# Recognizing a Helical Surface on a MerR Regulator

An arginine stood among small alanines on one helix of the target, a DNA-binding transcriptional MerR regulator from Actinomycetes. Together with nearby aliphatic and acidic residues, they formed the site for an 84-residue minibinder.

Target sequence: MPRRGSRTAGDTTTRPGPVADRAADPARGVYGISVAAELVGADPQSLRLYERRGLLEPARTPGGTRRYSADDVARLARIGALLDDGLNLAGVSAVLDLEADNARLRARLDAHEAAEGSPESGQPGR

Starting binder: SRRRIQRRLRREIRRFLRENGLEVDEGVVDVVASVDLYATYSPDAFRRIVDAFEEYLGLSEEEAVRQAVKISFMLERFAKRVLQ

All structures and outcomes here are predictions of a structural model, plausible but unverified by measurement.

At the start, that arginine, target R78, lay against binder Y41 and formed a salt bridge with binder E76. The binder's fourth helix also paired R66 with target E38 and K80 with target D85, and rested E62, V65 and V69 on a patch comprising target Y31, V40 and V73. From its third helix, F46 met target A70 and A74, and R47 met target P26. Each candidate made one swap in the incumbent, the best binder so far.

## 1. E62D

Predicted affinity after E62D stood below that of the starting design. Binder E62 had leaned on target Y31, and the variant could not be placed reliably. Aspartate keeps the charge but is one methylene shorter, so reach may have mattered.

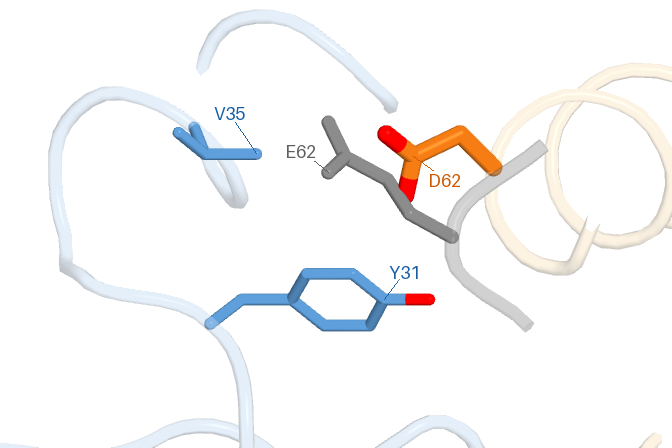
E62D beside target Y31 and V35, with the old side chain gray, the new one orange and target residues blue. Here and below, any dashes link polar atoms that lie close in one sampled model; the discussion ignores those that don't recur across predictions.

## 2. E55R

When E55R was introduced, the computed verdict for binding was essentially no change. Neither side chain at this third-helix position kept contact with the target, which probably explains why charge reversal was tolerated. The swap was not kept.

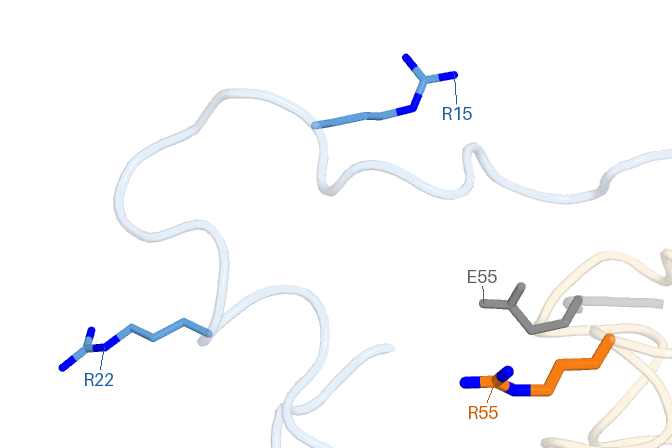
E55R with target R15 and R22.

## 3. F73L

Incorporating F73L left predicted affinity about where it was. On the binder's fourth helix, phenylalanine had grazed target A77 and A81. Leucine settled against A81, while binder E62 lost its packing on target Y31. These changes may have offset each other, and the incumbent stayed.

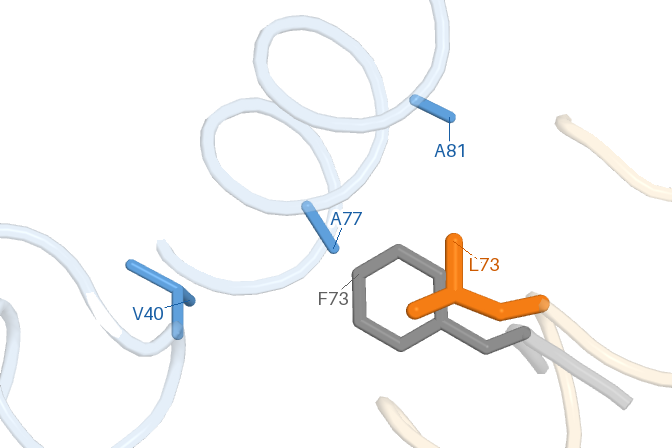
F73L with target V40, A77 and A81.

## 4. E55N

As a variant of the incumbent, E55N was modelled as a roughly equal binder and was not adopted. Asparagine, too, found no lasting partner. Elsewhere, binder E62 left target Y31 and lay near the like charge of target E38, at no evident cost.

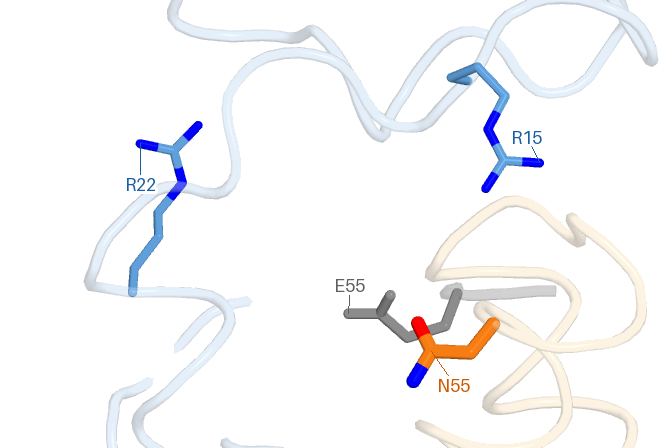
E55N with target R15 and R22.

## 5. E61Q

Binding after E61Q was predicted to be weaker. E61, on the binder's fourth helix, had only brushed target A23, V30 and Y31, yet its neutral counterpart left the binding mode uncertain. The charge may have mattered, though these light contacts did not show why.

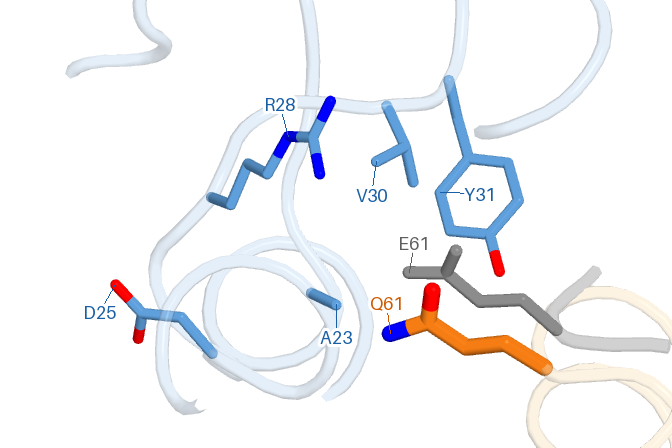
E61Q with target A23, D25, R28, V30 and Y31.

## 6. E76Y

Carrying E76Y, the modelled complex appeared more stable than the incumbent. Binder E76 had bridged to target R78 but also sat close to the negative charge of target D85. Tyrosine packed against target R78, A81 and D85 and hydrogen-bonded to D85. Broader packing and relief of repulsion probably outweighed the lost salt bridge. This candidate became the incumbent, although binder E62 and V65 lost their packing on target Y31 and E62 approached target E38.

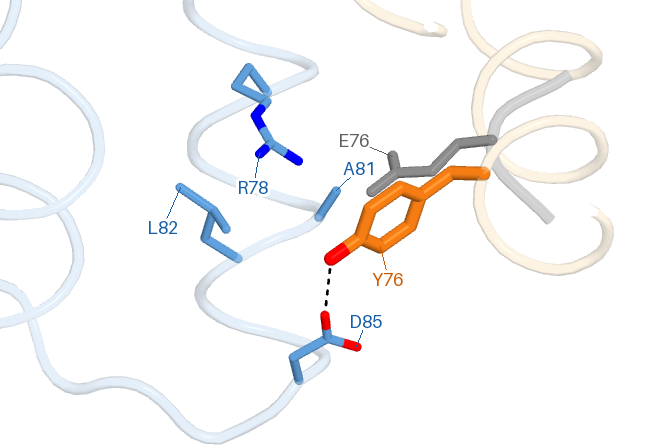
E76Y with target R78, A81, L82 and D85.

## 7. E61V

Predicted affinity after E61V stood far below that of the new incumbent. Binder E61 had merely skimmed target Y31, too little to explain the result, and the variant had no dependable placement. Valine removes the charge and, being beta-branched, suits helices poorly; either might have contributed.

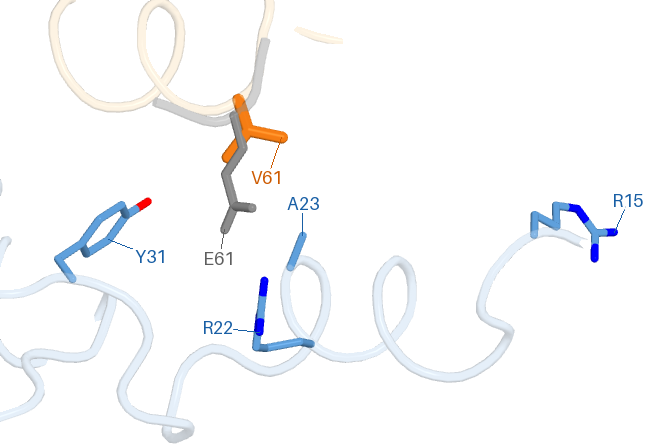
E61V with target R15, R22, A23 and Y31.

## 8. R66M

With R66M, the computed verdict for binding was impairment. Binder R66 had formed a salt bridge with target E38 while lying against target L39. Methionine can imitate arginine's hydrocarbon stem but not its charge, which may be why no convincing complex emerged.

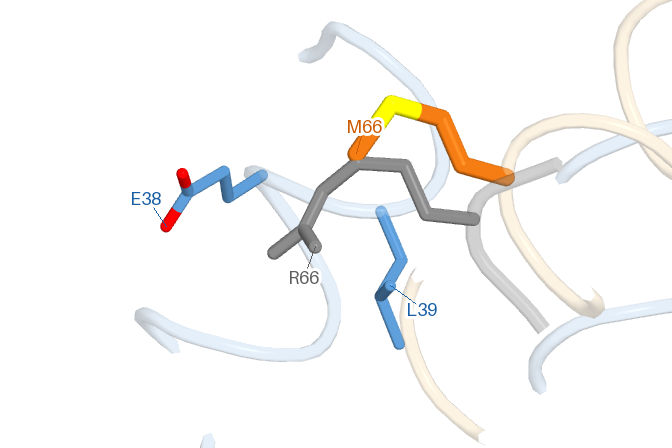
R66M with target E38 and L39.

## 9. R77M

Incorporating R77M reduced predicted affinity. In the incumbent, R77 on the binder's fourth helix formed a salt bridge with target D84. The variant's position on the target was unresolved, plausibly because a neutral side chain could not replace that pairing.

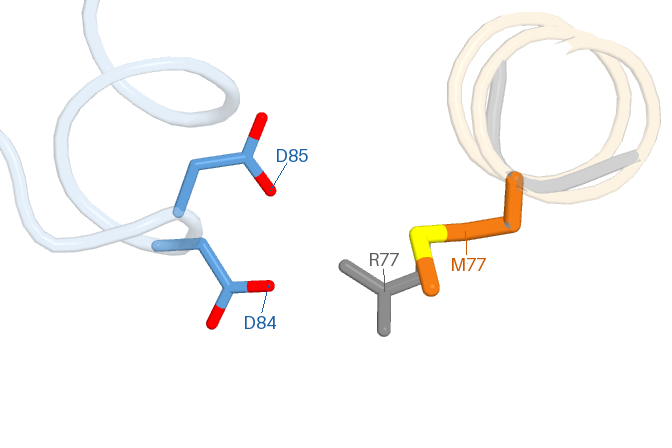
R77M, with the variant laid onto the earlier design's pose, beside target D84 and D85.

## 10. R66W

The R66W variant was predicted to be a much weaker binder than the incumbent and could not be docked with confidence. Like methionine, tryptophan had no charge to offer target E38, and its rigid ring may also have fitted poorly beside target L39.

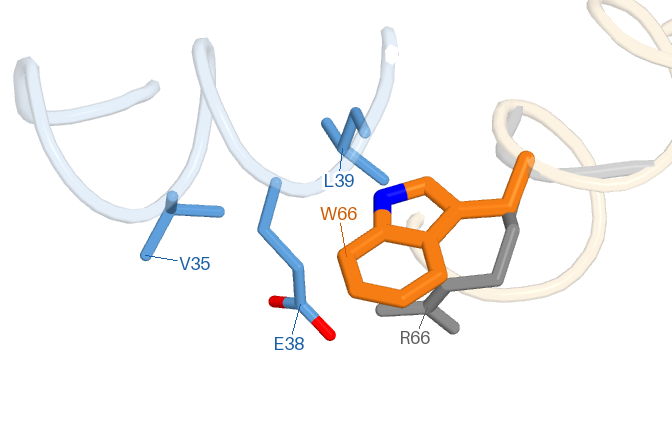
R66W, with the variant laid onto the earlier design's pose, beside target V35, E38 and L39.

## 11. Y41Q

Binding after Y41Q was expected to be weaker. From a binder loop, Y41 had covered target A77, R78 and A81 in the incumbent. Glutamine gave no trustworthy arrangement, suggesting that a flexible amide was a poor substitute for a flat ring over the alanine methyls and arginine stem.

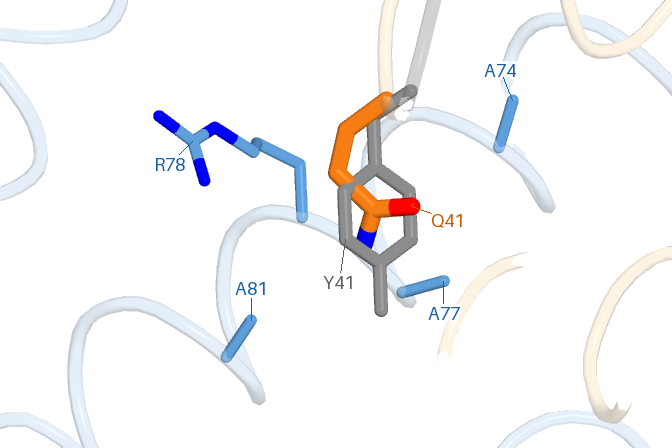
Y41Q with target A74, A77, R78 and A81.

## 12. R77L

Carrying R77L, the modelled complex appeared far less stable than the incumbent, and its geometry was doubtful. Leucine, like methionine, could not keep the salt bridge to target D84. Both results pointed to the charge, although the contacts did not explain leucine's greater cost.

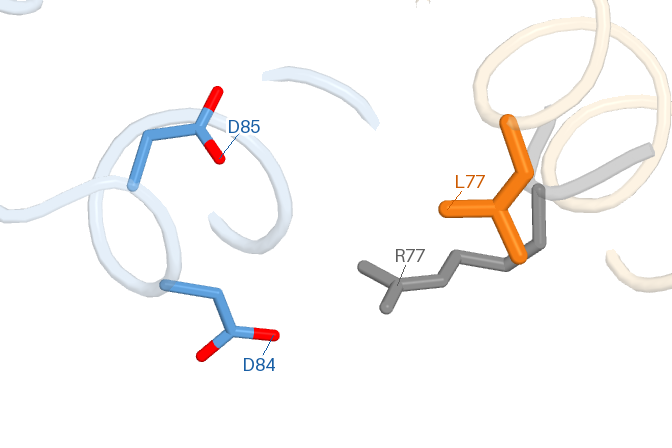
R77L with target D84 and D85.

## 13. Y76R

Predicted affinity after Y76R fell far below the incumbent's. The swap removed the ring that lay on target R78, A81 and D85, along with its hydrogen bond, and no clear binding mode remained. Arginine might have paired with D85, but lost packing and repulsion from R78 probably dominated.

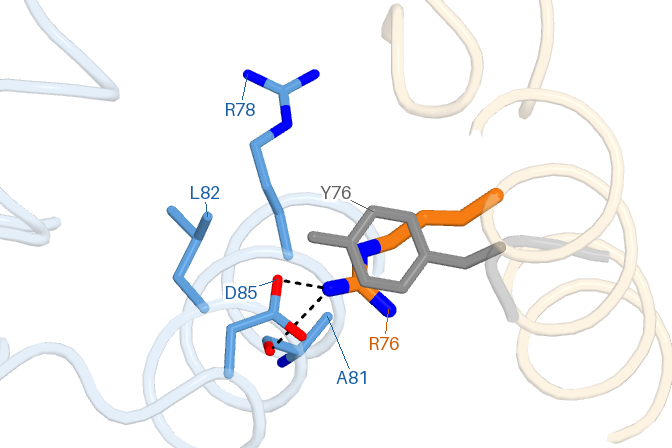
Y76R with target R78, A81, L82 and D85.

## 14. K80Y

When K80Y was introduced, the computed verdict was impaired binding. K80, late in the binder's fourth helix, had made a salt bridge with target D85, and the variant's placement was unreliable. This position apparently served the aspartate better with a positive charge than with a phenol.

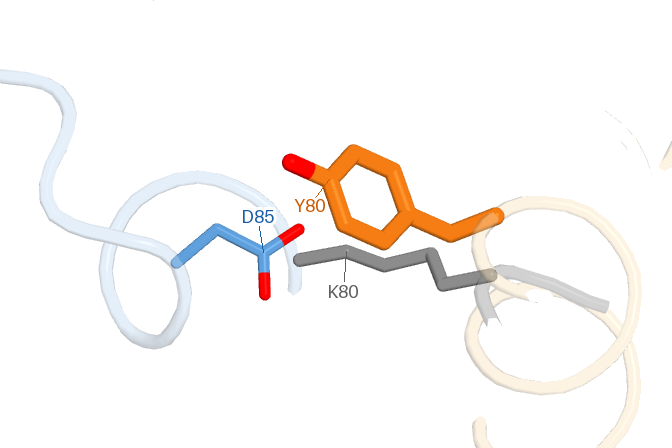
K80Y with target D85.

## 15. E61L

Incorporating E61L sharply reduced predicted affinity and left the complex ill-defined. The glancing contact of binder E61 with target Y31 again offered little explanation. Since leucine suits helices, lost charge seemed the likeliest cause shared with glutamine and valine, perhaps aggravated by a nonpolar replacement.

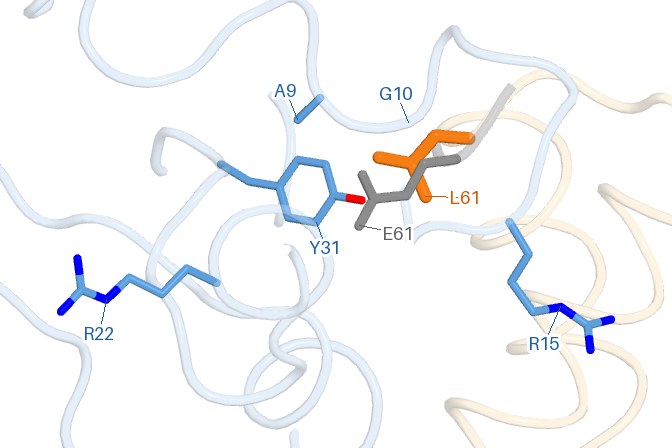
E61L with target A9, G10, R15, R22 and Y31.

## 16. V69Y

As a variant of the incumbent, V69Y was modelled as a far weaker binder. Binder V69 had nestled against target V40 and A77, and no credible fit was found with tyrosine. The larger side chain probably crowded a place where the helices approached closely.

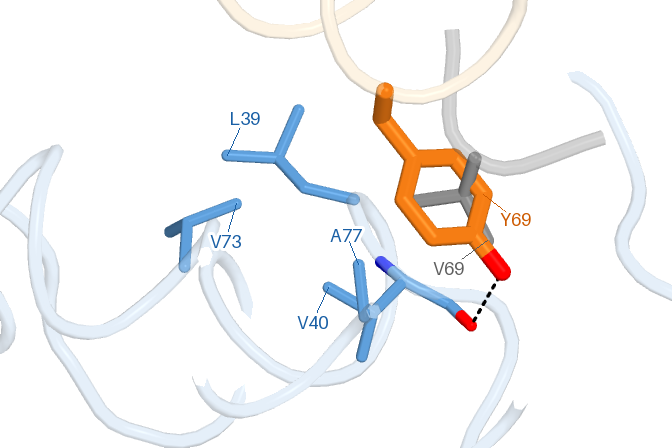
V69Y with target L39, V40, V73 and A77.

## 17. P43L

Binding after P43L was predicted to be much stronger. Proline, early in the binder's third helix, had scarcely reached target D71, whereas leucine packed against it. The longer side chain may have filled a gap, and removing proline may have relaxed a backbone constraint. This candidate, which also carried E76Y, became the incumbent.

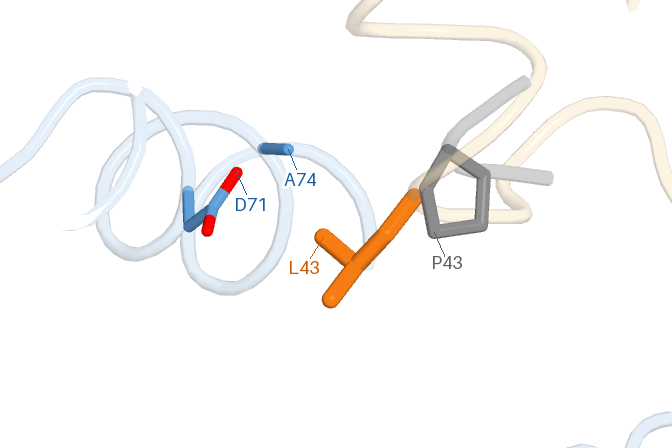
P43L with target D71 and A74.

## 18. R8E

Carrying R8E, the modelled complex appeared less stable than the incumbent. Neither residue at this position on the binder's first helix made steady contact with the target, and new packing of binder F73 on target D84 did not explain the decline. Altered binder stability or long-range electrostatics were possible causes.

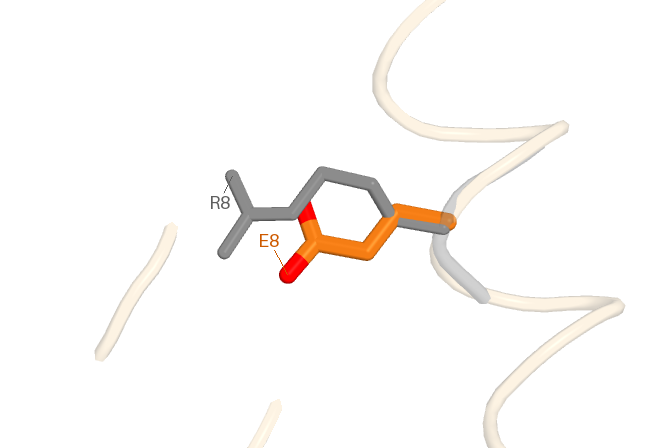
R8E, with the old binder laid onto the new pose and no target residue near enough to draw.

## 19. F73H

Predicted affinity after F73H stood above that of the incumbent, and the swap was kept. Binder F73 had by now been resting on target A81; histidine rested on target A77 instead. A compact, more polar ring may have suited this spot. Smaller size alone seemed insufficient, since leucine had brought no gain, albeit in the starting design.

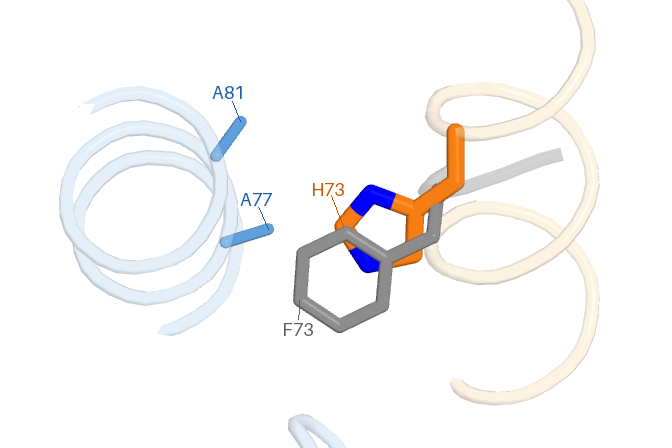
F73H with target A77 and A81.

## The resulting binder

The best design was E76Y+P43L+F73H, predicted to bind far better than the start, with a confidently modelled interface.

Final binder: SRRRIQRRLRREIRRFLRENGLEVDEGVVDVVASVDLYATYSLDAFRRIVDAFEEYLGLSEEEAVRQAVKISHMLYRFAKRVLQ

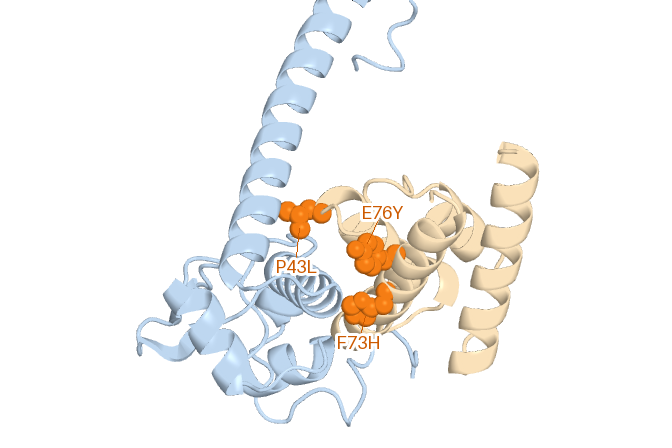
The whole final complex, with the target pale blue, the binder pale orange and side chains that differ from the start as orange spheres.

## What this target wants from a binder

The predictions favored rings over the target's alanine-rich helix: binder Y41 across A77, R78 and A81, binder H73 on A77, and binder Y76 on A81 with a hydrogen bond to D85. Near the opposite charges of target R78 and D85, neutral tyrosine at binder position 76 did better than either glutamate or arginine. They also favored leucine over proline at binder position 43, against target D71, and compact valine at position 69, against target V40 and A77. Binder F46, R47 and V65 contacted the target too, with R47 bridging to target D71, but were never varied.

Around this packing, the predictions favored positive side chains facing the target's acids: binder R66 for E38 and K80 for D85. Binder R77 also appeared worth keeping, although its bridge to target D84 was not among the final contacts. So did binder E61 and R8, despite little or no direct contact. The changes to avoid were neutralizing or reversing those charges, putting a bulky ring at binder position 69, and trading the tyrosines at 41 and 76 for flexible polar side chains.